# Reading a minibinder's interface with a DjlA N-terminal domain protein

The starting design was a helical minibinder of 67 residues that lay with its first helix across a largely helical surface of its target, a co-chaperone DjlA N-terminal domain-containing protein from Burkholderiales.

Target sequence: MRSYPANSPQAAARIVALTVVADGDIGDAETQWLDRLAVHEQLGLARHELHALLDIFCEDLLSSGQLKWADACPVDERTLAELMGEIQDPALRRKLLRLCVELAEVDARVDEGESIVLVAAVEHWGLHHEMFRPSSRN

Starting binder: SMTEREALPEYALLHSKAITHMFEGRPEKLRATIRQIRRLVDENPDYEKLRAAYEKHKADYERVFAQ

Backbone model:
Amino acid sequence: MRSYPANSPQAAARIVALTVVADGDIGDAETQWLDRLAVHEQLGLARHELHALLDIFCEDLLSSGQLKWADACPVDERTLAELMGEIQDPALRRKLLRLCVELAEVDARVDEGESIVLVAAVEHWGLHHEMFRPSSRN
Amino acid sequence: SMTEREALPEYALLHSKAITHMFEGRPEKLRATIRQIRRLVDENPDYEKLRAAYEKHKADYERVFAQ
Repeated sequence: MRSYPANSPQAAARIVALTVVADGDIGDAETQWLDRLAVHEQLGLARHELHALLDIFCEDLLSSGQLKWADACPVDERTLAELMGEIQDPALRRKLLRLCVELAEVDARVDEGESIVLVAAVEHWGLHHEMFRPSSRN
Repeated sequence: SMTEREALPEYALLHSKAITHMFEGRPEKLRATIRQIRRLVDENPDYEKLRAAYEKHKADYERVFAQ
């Protein structure tokens, strides 16, 4: 799997892609949800730039040969950790978690693949342990 | 292992929502999310990690917003 610079819009786009890719593709409904939520604007991309990045990600998934026997998540645990590791900025991590939650909420029920991505983000980024401060930060 | 850290898919969403609502300062939405987590605890009484997570979210809500 190719790599992108840490905290780049390209790296961030792949985190979002993990929640919407099914069987190495992104359906019309998911494309419309990405547009409606203005995900491209939130990542600092033009709409066509986001969609091109997602197409490249789907091509990489297909060329890897791993989708033939994939379980719910389109990438293996090692690749998932590498993708999460490309996101290091705390504000970007929080933004991406929110976007992934919003995309997962489109359905009435979260599928197993989406749950794996959400758990991985929270765990790799340490989000639930470091956020609950009762007073102003000093 | 990864199996020991896996949560019910619905809890993974609710946990992530609670985190997001906390960051954004939305106490009414956070409380509603915590109530949904309580429903999962009631449905899965032997899942100790789920109960512990529920109690932590509830305590954090009370510490931050119930003043």

Every structure and binding outcome here came from computation, not from experiment.

Near one end of helix 1, the binder's Pro9, Ala12 and Leu13 met the target around Val110, Ser115 and Leu118. Further along, binder Ser16 and Ile19 faced target Leu97, and binder Phe23 reached target Arg94 and Met131. Salt bridges joined binder Lys17 to target Glu105 and binder Glu24 to target Arg98, while helix 3 touched the target loop carrying Phe132.

## Along helix 1

The first candidate combined S16T and F23Y. Binder Ser16 had rested on target Leu97, and Phe23 on target Arg94 and Met131. Predicted affinity decreased sharply, and the starting design was retained. No reliable binding arrangement emerged. An added methyl or hydroxyl group may have crowded a close fit, but neither swap could be blamed individually.

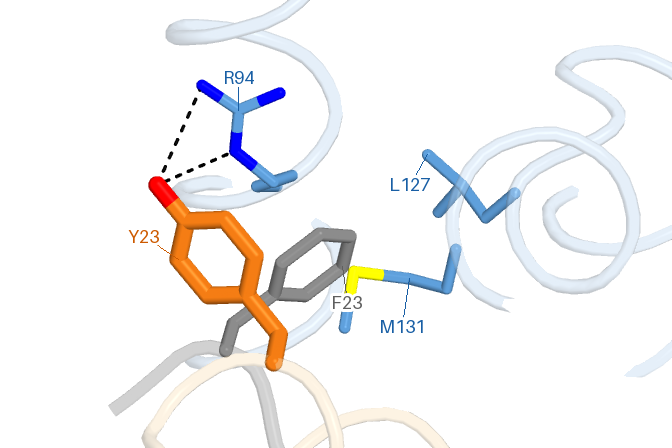
F23Y is shown with the old side chain in gray, the new one in orange, and target Arg94, Leu127 and Met131 in blue. The close-ups each come from a single predicted structure, whose polar contacts are dashed; the text follows the consensus of the predictions, so the two can differ.

R5V replaced a binder arginine, early in helix 1, that had no consistent partner on the target. The candidate scored about level with the start and was not kept. Valine found no partner either. Elsewhere, binder Ile19 gained contact with target Leu127, while binder Glu6 came near the similarly charged target Glu123, changes that may have offset each other.

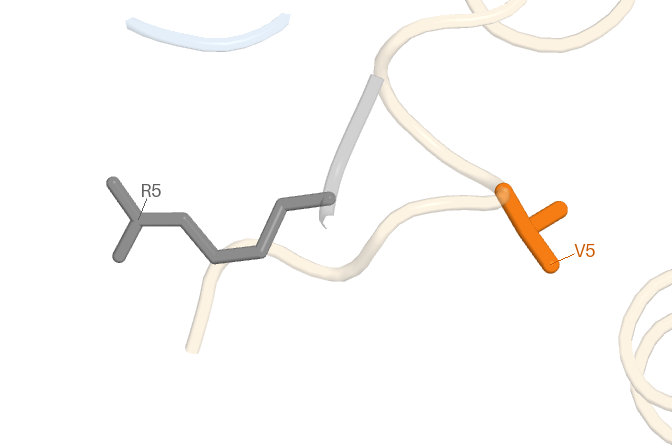
R5V is shown with the old binder laid onto the new pose and no target residue near enough to draw.

Next came K17Y with F23H. Binder Lys17 had lain against target Val101 and paired with Glu105, while Phe23 touched target Arg94 and Met131. This candidate underperformed the start by a wide margin in silico and could not be placed with confidence. Losing the salt bridge, making the ring at position 23 more polar, or both could have been responsible.

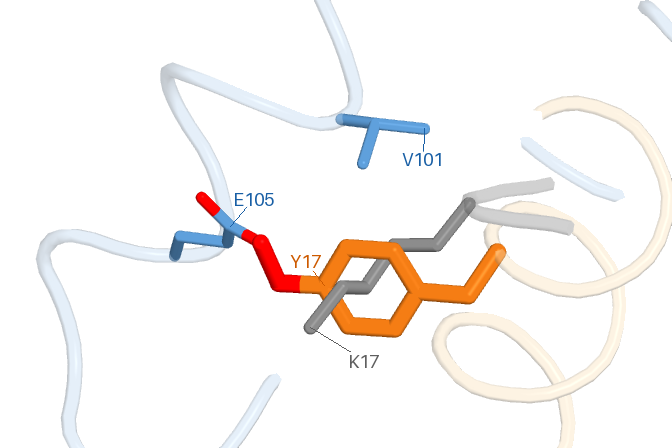
K17Y is shown beside target Val101 and Glu105.

T20V exchanged a hydroxyl for a methyl group where binder Thr20 leaned on target Arg98. Predicted affinity increased, making this the best design so far. Val20 kept that contact and also reached target Leu97. Threonine and valine have nearly the same shape, so the gain probably came from chemistry: a wholly nonpolar side chain suits a leucine and the hydrocarbon stem of an arginine.

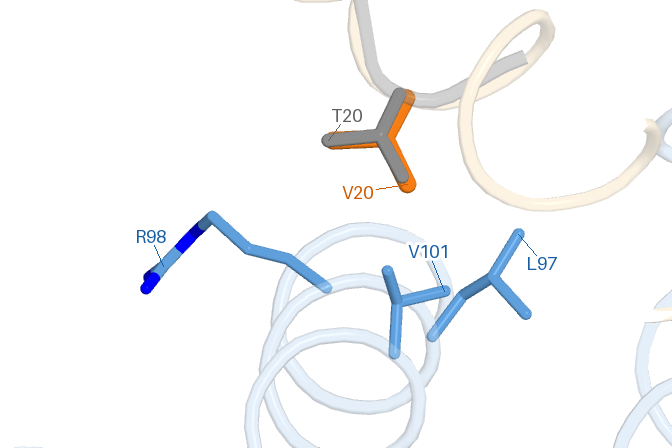
T20V is shown with target Leu97, Arg98 and Val101.

## Helix 3 and the central hydrophobic patch

With Val20 carried forward, K56R altered a helix 3 lysine that only grazed target Phe132. Predicted affinity was essentially unchanged, and the swap was dropped. The arginine brushed target His128 instead, apparently trading one marginal contact for another.

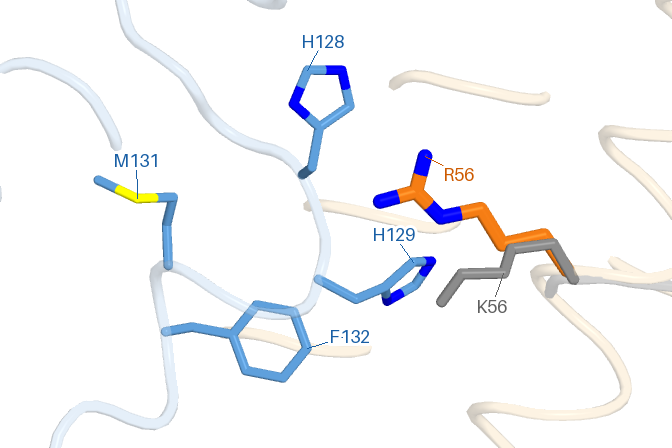
K56R is shown near target His128, His129, Met131 and Phe132.

Another candidate paired I19V with F23W. In the best design so far, binder Ile19 touched target Leu97, Val122 and His128, and binder Phe23 touched target Arg94, Leu127 and Glu130. The pair scored far below that design. The binder shifted, leaving Val19 on target Leu97 and Leu127, and Trp23 on target Arg94 alone. Binder Lys17 and Val20 also lost their packing against target Val101 and Arg98, respectively. Shrinking one side chain while enlarging another a turn away may have unseated the helix, although their effects could not be separated.

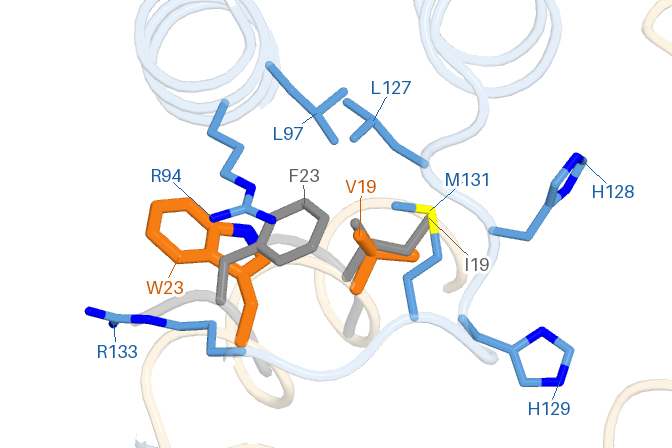
I19V and F23W are shown among target residues including Arg94, Leu97, Leu127, His128 and Met131.

S16Y put a large aromatic group where the binder's small serine had met target Leu97. Predicted affinity decreased steeply, and the modelling gave no trustworthy complex. Position 16 lay in the middle of the binding face, where there was probably too little room for a ring. Tight space would also fit the earlier candidate containing S16T, though that one carried a second swap.

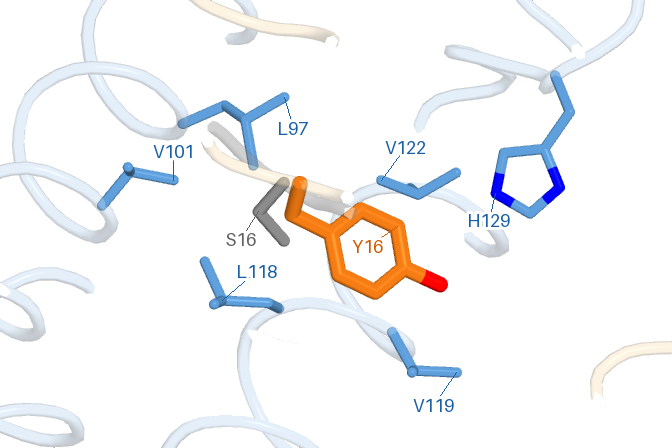
S16Y is shown with target residues including Leu97, Val101, Leu118 and Val122.

One turn earlier, A12L enlarged the binder alanine that sat against target Ser115. It scored below the best design so far. Leu12 held that contact and added target Val119, but binder Pro9 lost target Asp111 and Ser115, and binder Ile19 lost target His128. The leucine likely acted as a wedge, gaining a local contact at the expense of others along the helix.

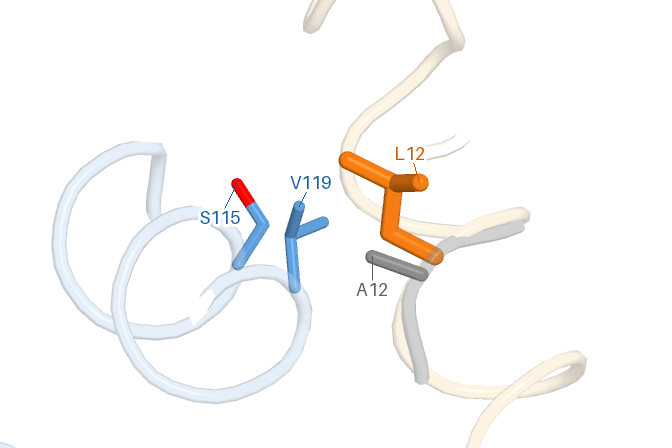
A12L is shown next to target Ser115 and Val119.

L13Q introduced an amide where binder Leu13 had nestled among target Val101, Glu105, Val110 and Leu118. The swap was expected to hurt badly, and no dependable pose was found. Glutamine is close to leucine in size, but burying its polar tip means giving up hydrogen bonds to water, for which this mostly hydrophobic pocket probably offered little compensation.

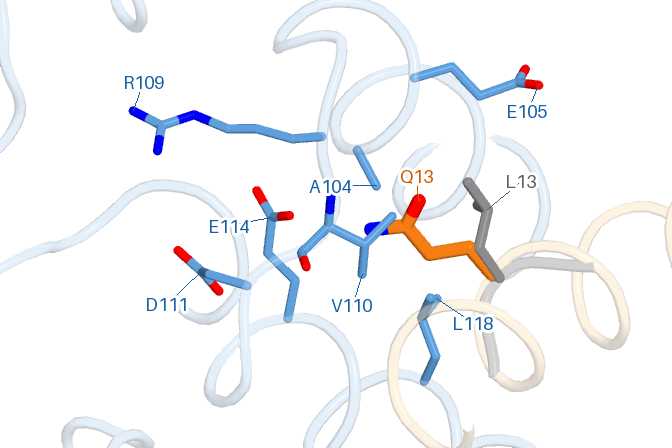
L13Q is shown laid onto the earlier design's pose, near target residues including Ala104, Glu105, Val110 and Leu118.

## The rim of the interface

K56I removed the charge from the binder lysine that skimmed target Phe132. The candidate performed much like the best design so far in silico and was set aside. Isoleucine made no lasting contact. Together with K56R, this suggested that position 56 contributed little to the interface.

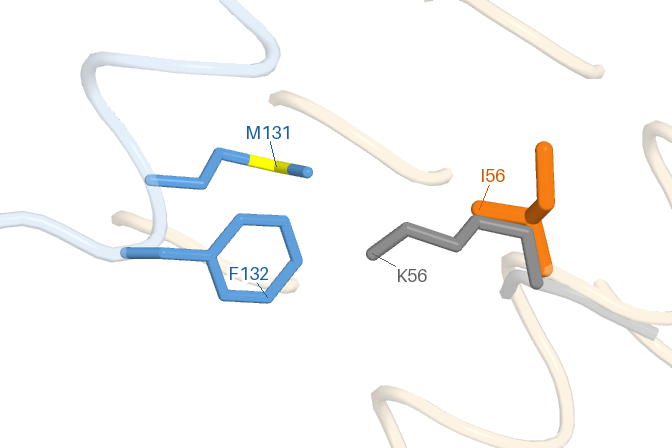
K56I is shown with target Met131 and Phe132.

Toward the end of helix 1, E24P replaced the binder glutamate that formed a salt bridge with target Arg98. A large decrease in predicted affinity followed, with no convincing placement of the binder. Proline carries no charge and lacks the backbone NH used in helical hydrogen bonds, so it may have both removed the ion pair and distorted the helix.

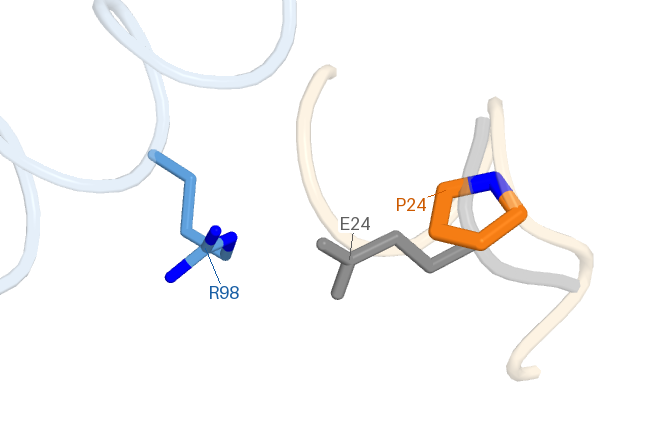
E24P is shown laid onto the earlier design's pose, beside target Arg98.

E24D shortened that same partner of target Arg98 by one carbon. Predicted affinity held roughly steady, and Glu24 stayed. Aspartate still made the salt bridge, which suggested that an acid of either length could serve here.

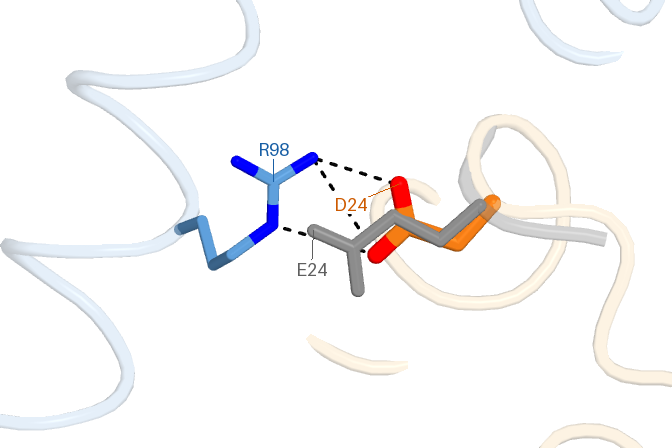
E24D is shown with target Arg98.

M2L changed a methionine in the binder's opening loop that had no regular contact with the target. It was expected neither to help nor to hurt, and was not adopted. Leu2 reached target Val119 while binder Ile19 lost target His128, so any benefit at the edge may have been cancelled nearer the centre.

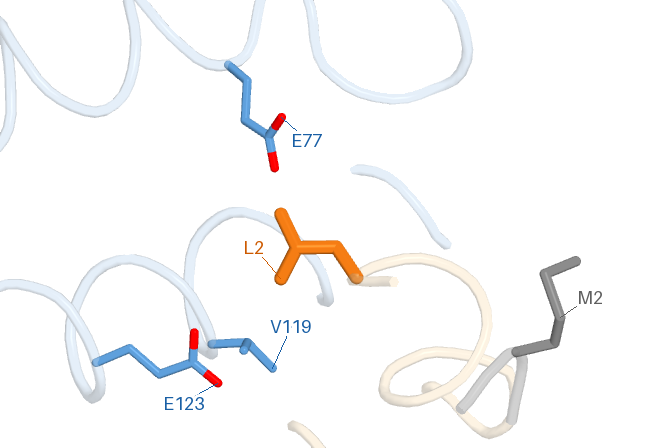
M2L is shown with the old binder laid onto the new pose, near target Glu77, Val119 and Glu123.

## The surface around target Arg94 and Met131

F23V took away the binder ring that lay against target Arg94, Leu127 and Glu130. In silico, the candidate underperformed the best design so far. Valine retained only Arg94, probably because it was too short to span the patch.

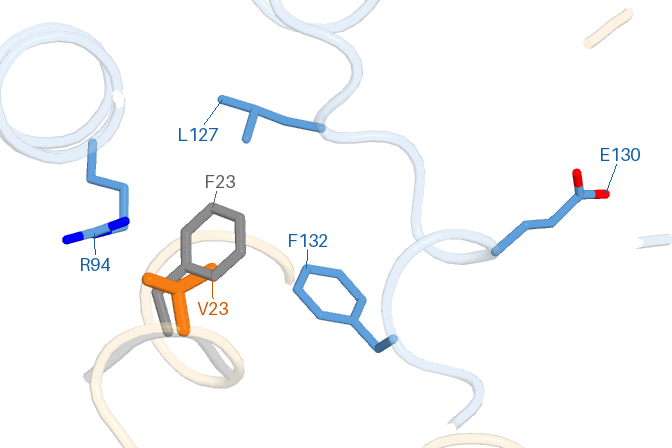
F23V is shown with target Arg94, Leu127, Glu130 and Phe132.

F23D put an acid in place of the same ring, facing the same target residues. Predicted affinity decreased. Asp23 touched target Met131 and Arg94, forming a salt bridge with the latter, but binder Leu13 and Lys17 both lost target Val101. The new ion pair seemingly could not repay the loss of a broad nonpolar surface and of packing further along the helix.

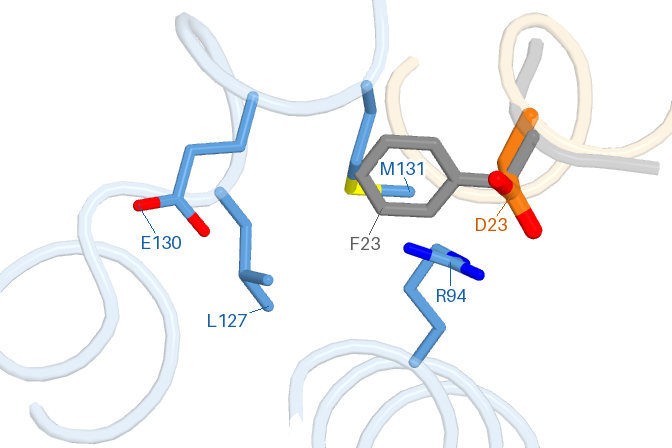
F23D is shown beside target Arg94, Leu127, Glu130 and Met131.

I19Q placed a polar side chain where binder Ile19 met target Leu97, Val122 and His128. It scored about the same as the best design so far and was not carried forward. The binder moved, with Gln19 touching target Leu97, Val122 and Met131, and binder His57 reaching target His128. This rearrangement may explain why glutamine was tolerated here but not at position 13.

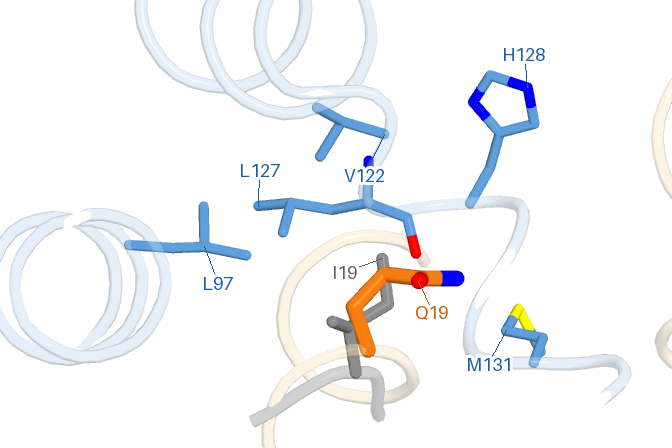
I19Q is shown among target Leu97, Val122, Leu127, His128 and Met131.

## The two ends of helix 1

M22I and R26E were tried together. Binder Met22 had made only glancing contact with target Met131, and Arg26, in the loop after helix 1, had no stable partner. The pair outperformed the best design so far in silico, and both swaps were kept. Neither new side chain touched the target consistently, so the contacts did not explain the gain, and neither swap could take the credit alone.

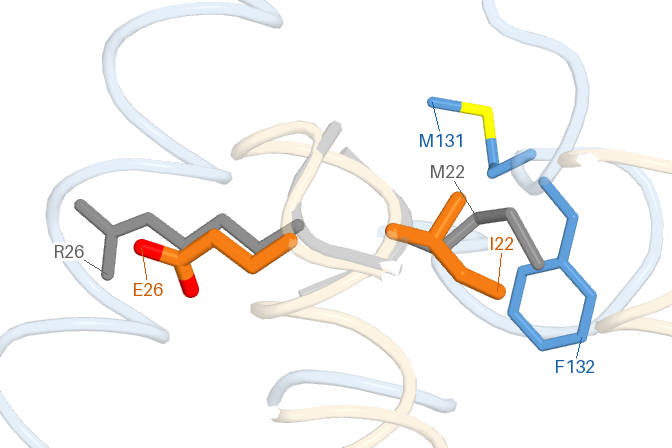
M22I and R26E are shown with target Met131 and Phe132.

On that background, P9A replaced the helix 1 proline that rested on target Val110 and Ser115. The candidate scored above the best design so far and took its place. Ala9 only brushed target Val110, Asp111 and Ser115. However, binder Arg5 gained a salt bridge with target Glu112, and binder His15 gained packing and a hydrogen bond with target His128. Alanine favors helices, so it plausibly let helix 1 settle in a way that positioned these other side chains better.

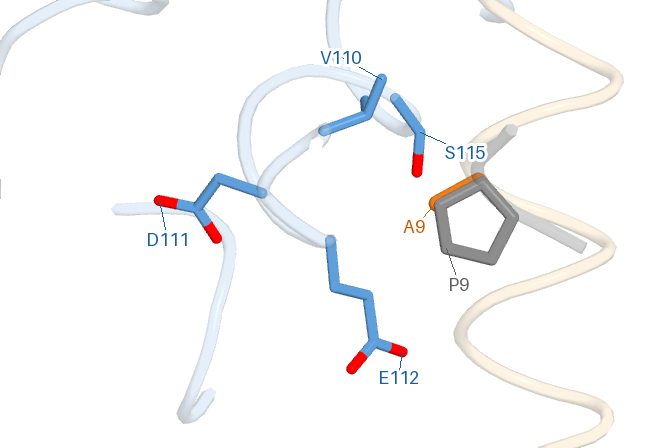
P9A is shown near target Val110, Asp111, Glu112 and Ser115.

## The whole interface

The best design overall carried P9A, T20V, M22I and R26E, and it scored far above the start.

Final binder: SMTEREALAEYALLHSKAIVHIFEGEPEKLRATIRQIRRLVDENPDYEKLRAAYEKHKADYERVFAQ

Its interface was predicted with confidence. Binder Ile22 now lay against target Met131 and Phe132. From helix 3, His57 and Asp60 formed hydrogen bonds with target His128, Tyr61 met target Phe132, and Arg63 met target Pro134.

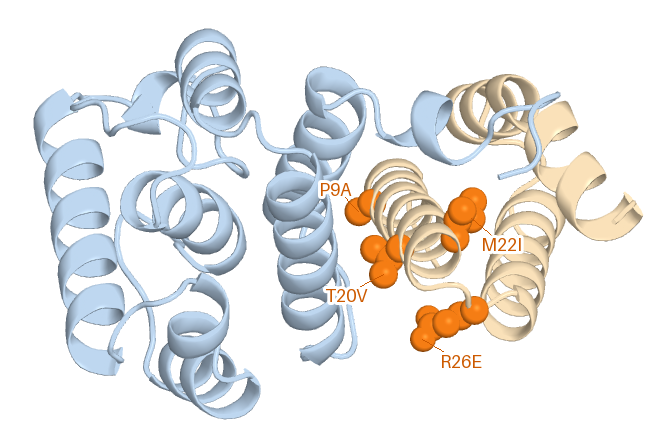
The final complex is shown with the target in pale blue, the binder in pale orange, and side chains that differ from the start as orange spheres.

For this target, the predictions favored a closely fitted helix with a nonpolar face: leucine at binder position 13, valine at 20 and phenylalanine at 23, with small residues at 12 and 16. Position 19 packed widely as isoleucine but tolerated glutamine. Beside that face, the favored design matched the target's charges, with Arg5 opposite target Glu112, Lys17 opposite target Glu105, and an acid at 24 opposite target Arg98. Alanine was preferred to proline at 9, and Ile22 and Glu26 were supported only as a pair.

The predictions argued against bulk at binder positions 12 and 16, a polar side chain at 13, proline at 24, and a small or acidic replacement for the ring at 23. Swaps at peripheral positions 2 and 56 made little difference. Throughout, a new contact was not enough to raise predicted affinity when packing elsewhere along the helix was lost.